# Nanobody mutants against a DUF493 domain-containing protein

Target, a DUF493 domain-containing protein from Bacteroidota (possibly a single domain of it): MEDLEALLGRLREKLSEQSWPDVYFFKFIVPTDNEKIGMIYAMFDDSADIQMHESKSNKYTSVSIKTVMIDVESILDIYRKASKIEGIISL

Starting nanobody, numbered sequentially along the chain: QVQLVESGGGLVQPGGSLRLSCAASRSISSNNPMGWYRQAPGKERESVASHFPGGKLYYADSVKGRFTISRDNAKNTVYLQMNSLKPEDTAVYYCTTVDRSEWETSWGQGTQVTVSS

Backbone model:
Amino acid sequence: MEDLEALLGRLREKLSEQSWPDVYFFKFIVPTDNEKIGMIYAMFDDSADIQMHESKSNKYTSVSIKTVMIDVESILDIYRKASKIEGIISL
Amino acid sequence: QVQLVESGGGLVQPGGSLRLSCAASRSISSNNPMGWYRQAPGKERESVASHFPGGKLYYADSVKGRFTISRDNAKNTVYLQMNSLKPEDTAVYYCTTVDRSEWETSWGQGTQVTVSS
């Protein structure tokens, strides 16, 4: 289970090809649970545009975030935090 | 660390109503979600209702249409209006928020709600 840092390393290389600050889009899918959804919201401030949509069965919720990120490391830190949420899928 | 204090619980007959309040010890940013969980004896806790930033709301299927969550940011308080109460609503109700600075859930002490004749 060393996959996270390998994935982040590849993402760092890709994101370093562009200039920051810039707009970045996050999308997460979690089992529908208010604590999990709340933890996603708490990673971002009021300037972020956050939309959530429940699946037809209400079993899963997608959370889409459009926000300005100041650098590559701040983006990677969001993914590291997100990875601690049980059942999350980071897209 | 924020402290949350619930009030408004009690004994009520089936079909009755209660309003729970949860006051935070200090100002909570409008982008901090606040919500209510409940736990009956011998059961796992379950989410009841949440108030997310931007006024987005969540309700458990078992309470939808009967319970209403609301929030007064100026008073650092979240409310749960519980109508048409049923015996299965009997539980300890906990107020929660995610503490932004520590990125972990803060819980109140809980308030007992008992629905019985």

All structures and effects on binding are computed estimates, and none has been tested experimentally.

## 1. Mutant N31L, Y58W, R100Q, S101A

Predicted engagement of the target by the N31L, Y58W, R100Q, S101A mutant wanes relative to the starting design, which remains the reference. Originally, binder Asn31 hydrogen-bonds to target Asp46, Tyr58 rests on target Thr32 and Asn34, and Arg100 bonds to the target's Phe44 backbone, while Ser101 makes no steady contact. The mutant cannot be placed reliably, and no single mutation can be blamed.

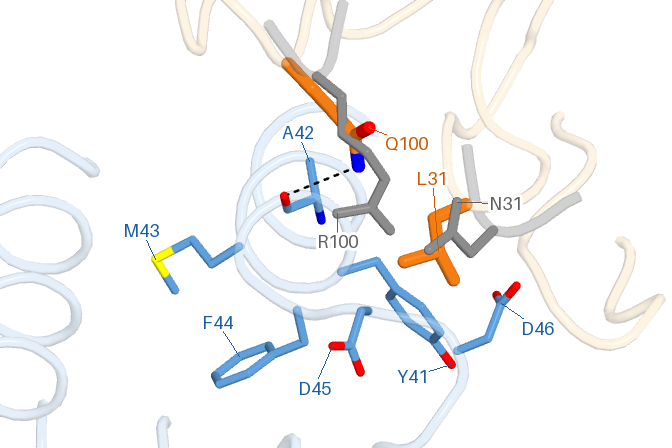
R100Q and N31L near target Ala42, Phe44, Asp45 and Asp46, with old side chains gray, new ones orange and target residues blue. The close-ups each come from a single predicted structure, whose polar contacts are dashed; only those that persist from model to model count as bonds in the text.

## 2. Mutant P33N, Y58I, V98L, R100S

After P33N, Y58I, V98L and R100S, the binder is expected to bind more loosely, and the reference stands. Besides Tyr58 and Arg100, the binder gives up Pro33, which covers target Gly38, and Val98, which meets Gly38, Met39 and Ala42 of the target helix. No dependable complex emerges to show which change matters.

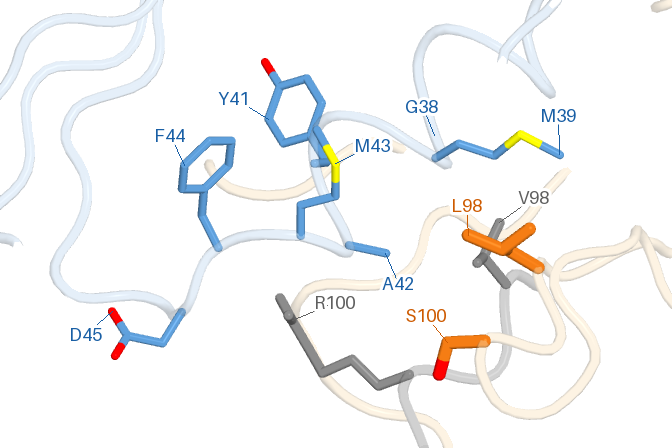
V98L and R100S near target Gly38, Met39, Ala42 and Asp45.

## 3. Mutant F52V

Computed against the reference, F52V is negative for binding and is not kept. Binder Phe52, in CDR2, lies against target Asn34, Ile37 and Met52, whereas the valine mutant has no well-defined binding mode. A short, branched side chain probably cannot span the largely nonpolar patch that the ring covers.

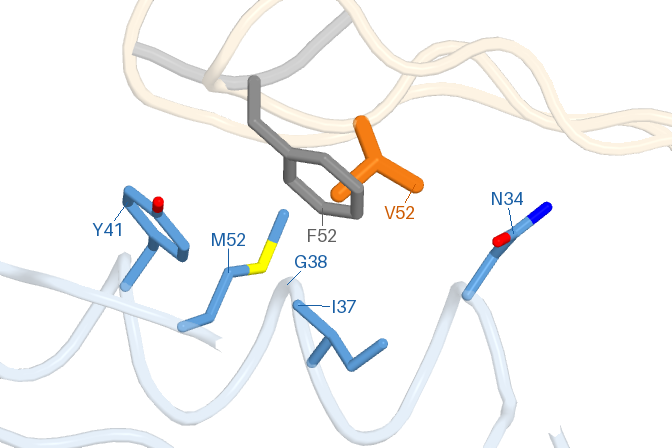
F52V beside target Asn34, Ile37 and Met52.

## 4. Mutant G54K, Y58W

With G54K and Y58W, the binder is predicted to rank above the reference and replaces it. Binder Gly54 has no steady contact, but Lys54 leans on target Asp46 and hydrogen-bonds to the loop backbone at Asp46 and Ala48. Binder Trp58 retains the tyrosine's contacts and extends its larger ring to target Met52 and Glu54, hydrogen-bonding to the latter. Framework residues Trp36, Ser47 and Ala49 also gain hydrogen bonds to target Asn34. Either mutation, or both, could supply the benefit.

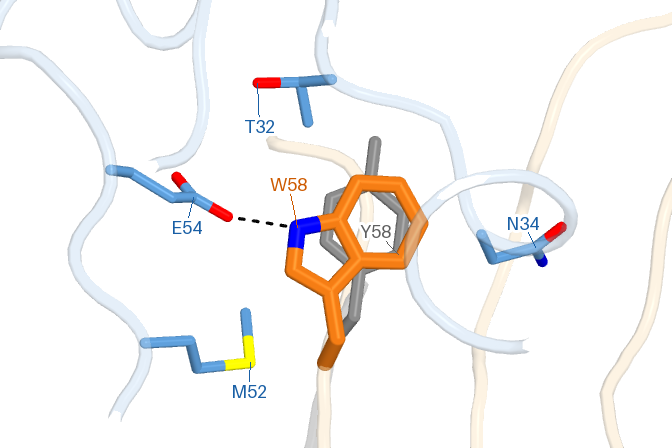
Y58W beside target Thr32, Asn34, Met52 and Glu54.

## 5. Mutant R100Y

When R100Y is introduced into the reference, modeled binding is greatly weakened, so mutant 4 is retained. Binder Arg100, in CDR3, lies along target Ala42 and Asp45 and bonds to the Phe44 backbone. The tyrosine mutant finds no reliable placement, suggesting that a rigid aromatic ring fits poorly at the end of the target helix.

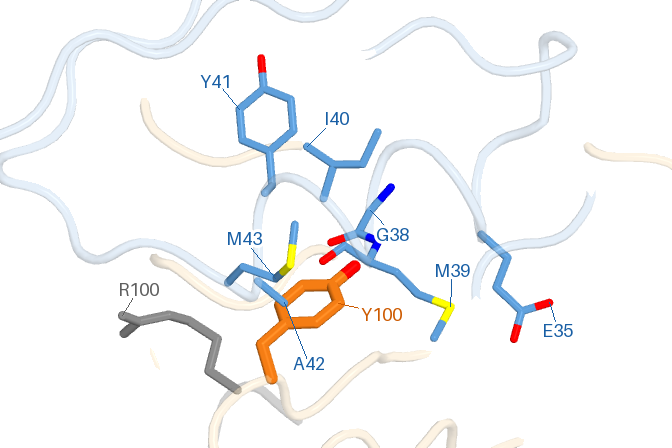
R100Y, superimposed on the earlier design's pose, near target Met39, Tyr41 and Ala42.

## 6. Mutant P33I, R100I

Predicted engagement by the P33I, R100I mutant falls sharply, leaving the reference unchanged. Branched isoleucines replace the binder residues facing target Gly38 and Ala42, and the resulting complex is uncertain. Crowding against the helix is possible, but the two effects cannot be separated.

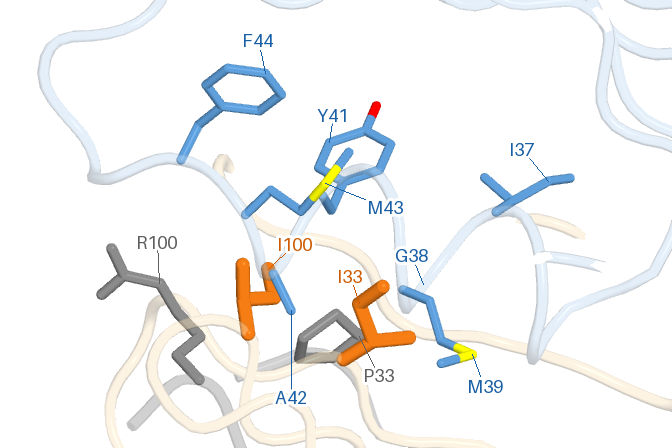
R100I and P33I, superimposed on the earlier design's pose, near target Gly38, Tyr41 and Ala42.

## 7. Mutant N31D, V98L

After N31D and V98L, the binder is expected to bind far more loosely, and neither mutation is kept. In the reference, binder Asn31 only grazes target Asp46, while Val98 sits against the target helix. Aspartate may repel Asp46, and leucine may be too long for the valine site, although no trustworthy pose is available to check either idea.

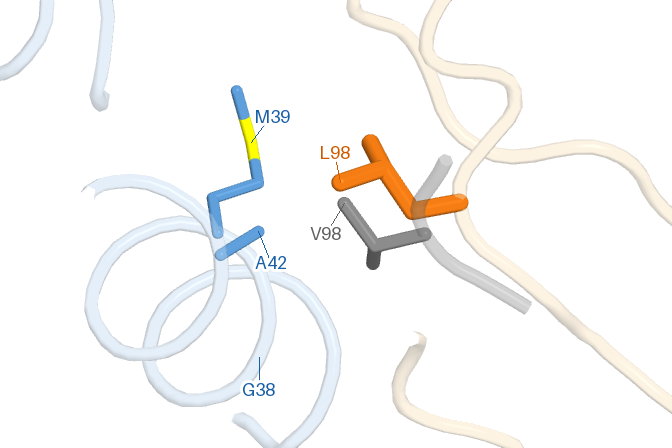
V98L beside target Gly38, Met39 and Ala42.

## 8. Mutant P33S

Computed against the reference, P33S is strongly positive for binding, and this mutant becomes the reference. Binder Pro33 presses on target Gly38, whereas Ser33 only brushes Gly38 and Tyr41. Binder Trp58 also loses contact with target Asn34, and binder Asp61 loses a hydrogen bond to target Asn58. These contacts do not explain the gain; removing proline's backbone constraint may let CDR1 settle more favorably.

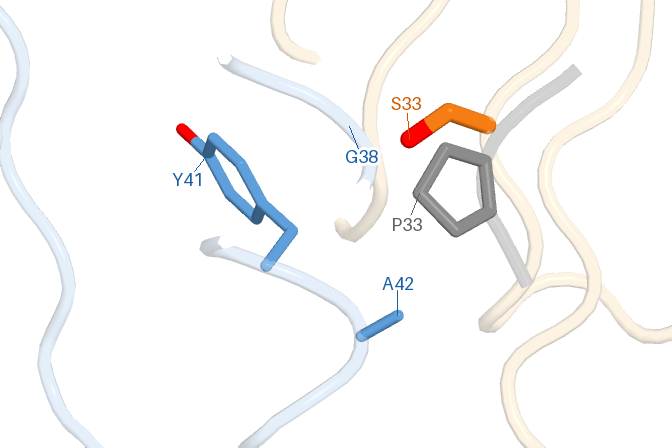
P33S beside target Gly38, Tyr41 and Ala42.

## 9. Mutant N31L, K56T, D99S, R100A

With N31L, K56T, D99S and R100A, the binder is predicted to outrank the reference, and all four are carried forward. Binder Leu31 lies against target Asp45 and Asp46, where asparagine made only glancing contact, and Thr56 preserves the lysine's contact with target Met52. Binder Ser99 newly grazes target Ala42, while Ala100 keeps Ala42 but gives up target Asp45 and Phe44. The arginine's hydrogen bond thus appears dispensable here. Added packing or removal of a negative charge near this acidic target may help, but neither is isolated.

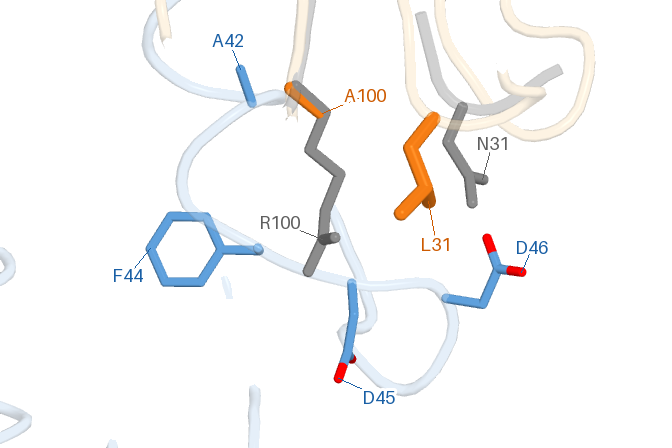
R100A and N31L near target Ala42, Phe44, Asp45 and Asp46.

## 10. Mutant L31N, T56K, W58Y, S99D

When L31N, T56K, W58Y and S99D restore four starting residues, modeled binding is greatly weakened, and mutant 9 remains the reference. The binder loses the leucine against target Asp45 and Asp46 and the tryptophan reaching target Met52 and Glu54, and its placement becomes uncertain. The four replaced residues appear to matter as a group, even with binder Ser33, Lys54 and Ala100 present.

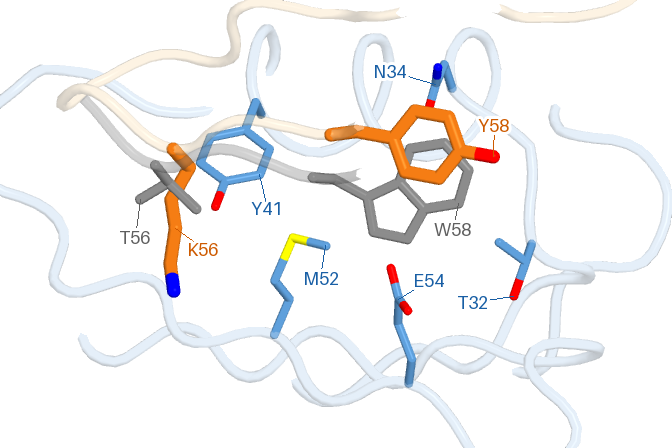
W58Y and T56K near target Thr32, Met52 and Glu54.

## 11. Mutant P53L, K54A

Predicted engagement by the P53L, K54A mutant drops steeply, and the pair is set aside. Binder Leu53 keeps the proline's contact with target Tyr41 and adds Asp45 and Asp46, but Ala54 holds no steady contact. Binder Ser50 trades packing for a hydrogen bond at target Asn34. The added contacts apparently cannot offset losing the lysine's bonds to the target backbone, the proline's rigidity, or both.

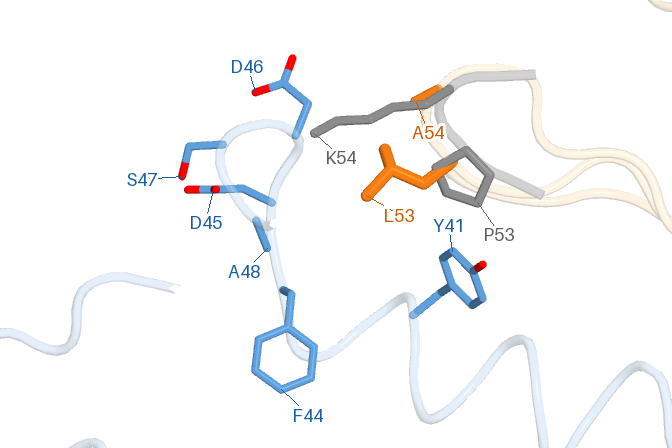
P53L and K54A near target Tyr41, Asp45, Asp46 and Ala48.

## 12. Mutant L31Y, S33N, F52Y, S99K

After L31Y, S33N, F52Y and S99K, the binder is expected to bind much more loosely, so the reference holds. Binder Tyr31 hydrogen-bonds to target Asp46 but lacks the leucine's Asp45 contact, and Asn33 gains a bond to the target's Gly38 backbone. Binder Tyr52 covers the same residues as phenylalanine, Lys99 has no steady partner, and Thr56 leaves target Met52. The contacts do not readily explain so large a decline, though new hydrogen bonds may not repay the cost of stripping water from polar groups.

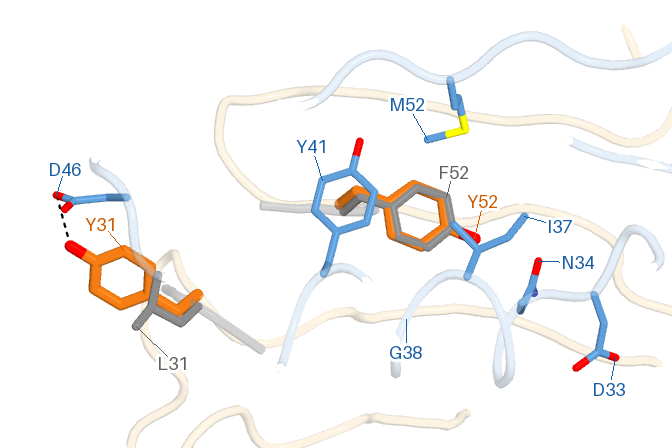
F52Y and L31Y near target Ile37, Tyr41, Asp46 and Met52.

## 13. Mutant S33K, S50Q, F52Y, V98P

Computed against the reference, the combination of S33K, S50Q, F52Y and V98P is strongly negative for binding and is dropped. The binder's small serines sit near target Gly38 and Asn34, where longer side chains could crowd the interface, and proline could distort CDR3 beside target Met39. Without a credible model of the complex, these remain conjectures, and the tyrosine's share is unknown.

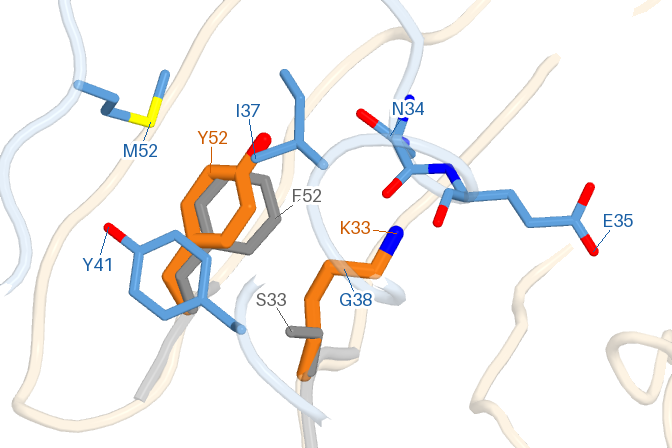
F52Y and S33K, superimposed on the earlier design's pose, near target Ile37, Gly38, Tyr41 and Met52.

## 14. Mutant G35I

With G35I, the binder is predicted to rank below the reference, so glycine stays. Binder Gly35 scarcely reaches target Asn34, whereas Ile35 packs against it, and binder Ser50, Phe52 and Trp58 gain interactions with it too. However, the binder's Trp36 backbone loses its hydrogen bond to Asn34, and Tyr37 loses packing against target Asp33 and Asn34. The added bulk probably disturbs how this target segment seats on the framework.

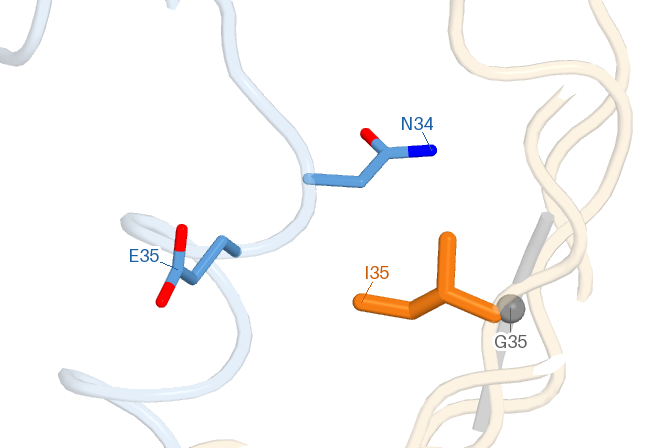
G35I beside target Asn34 and Glu35.

## 15. Mutant F52V, W58H

When F52V and W58H are introduced, modeled binding is severely weakened, and the reference is kept. Binder Phe52 covers target Ile37, Gly38, Tyr41 and Met52, while Trp58 covers target Thr32, Met52 and Glu54. Shrinking both side chains probably removes much of the packing around Met52, and no convincing binding mode remains.

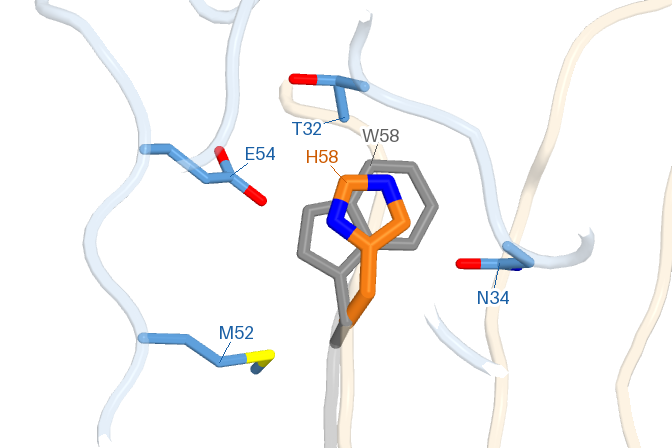
W58H beside target Thr32, Asn34, Met52 and Glu54.

## 16. Mutant F52S

Predicted engagement by the F52S mutant wanes greatly, and phenylalanine is retained. Small, polar serine is unlikely to replace the ring against target Ile37, Tyr41 and Met52, and the mutant cannot be positioned with confidence. Together with F52V, this suggests that the site needs a large hydrophobic side chain.

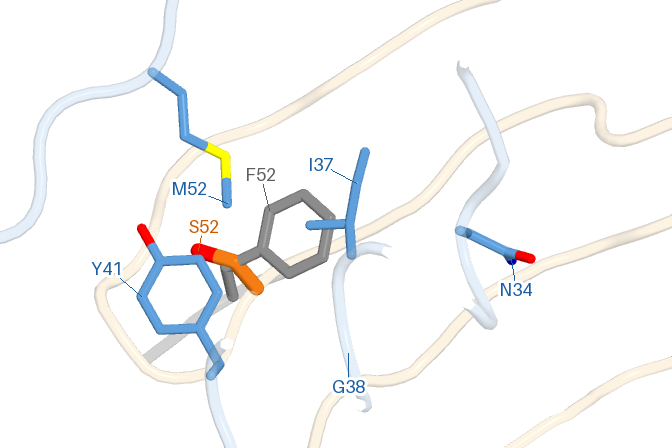
F52S beside target Ile37, Gly38, Tyr41 and Met52.

## Final design and target preferences

The best design is mutant 9, which carries N31L, P33S, G54K, K56T, Y58W, D99S and R100A. It has a confidently modeled interface and is predicted to bind far better than the starting nanobody.

Final sequence: QVQLVESGGGLVQPGGSLRLSCAASRSISSLNSMGWYRQAPGKERESVASHFPKGTLWYADSVKGRFTISRDNAKNTVYLQMNSLKPEDTAVYYCTTVSASEWETSWGQGTQVTVSS

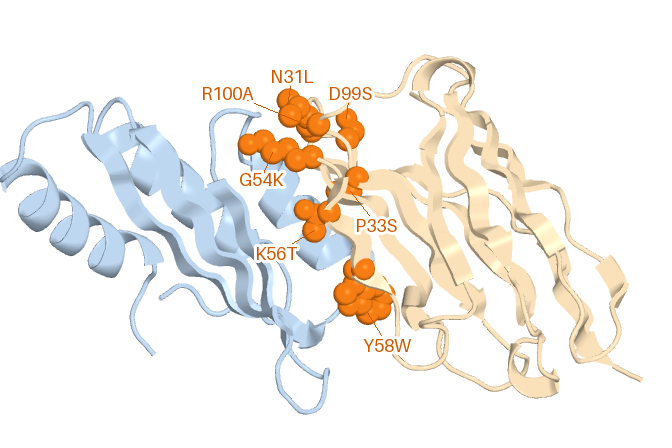
The whole final complex, with the target pale blue, the binder pale orange and side chains that differ from the start as orange spheres.

The predictions favor large aromatic residues in CDR2: Phe52 over target Ile37, Gly38, Tyr41 and Met52, and Trp58 over target Thr32, Met52 and Glu54. At the target loop around Asp46, they favor binder Lys54 as a hydrogen-bond donor and Leu31 for packing, although these two and Trp58 are assessed only in combinations. Small binder residues suit the target helix, with Ser33 and Gly35 supported by single mutations and Ser99 and Ala100 only within a group.

Unmutated binder positions also carry the modeled interface. Trp36, Tyr37, Ser47, Ala49 and Thr105 hydrogen-bond to the target segment from Asp33 to Glu35, and Trp103 lies against target Met39, Ala42, Met43, Lys81, Lys84 and Ile85.

The predictions disfavor shrinking binder Phe52, adding bulk at position 35 and placing tyrosine at position 100. Combinations that replace binder Val98, or Pro53 together with Lys54, also fare poorly. Overall, they favor preserving the aromatic packing and the hydrogen bonds of Lys54 and the framework over simply adding contacts.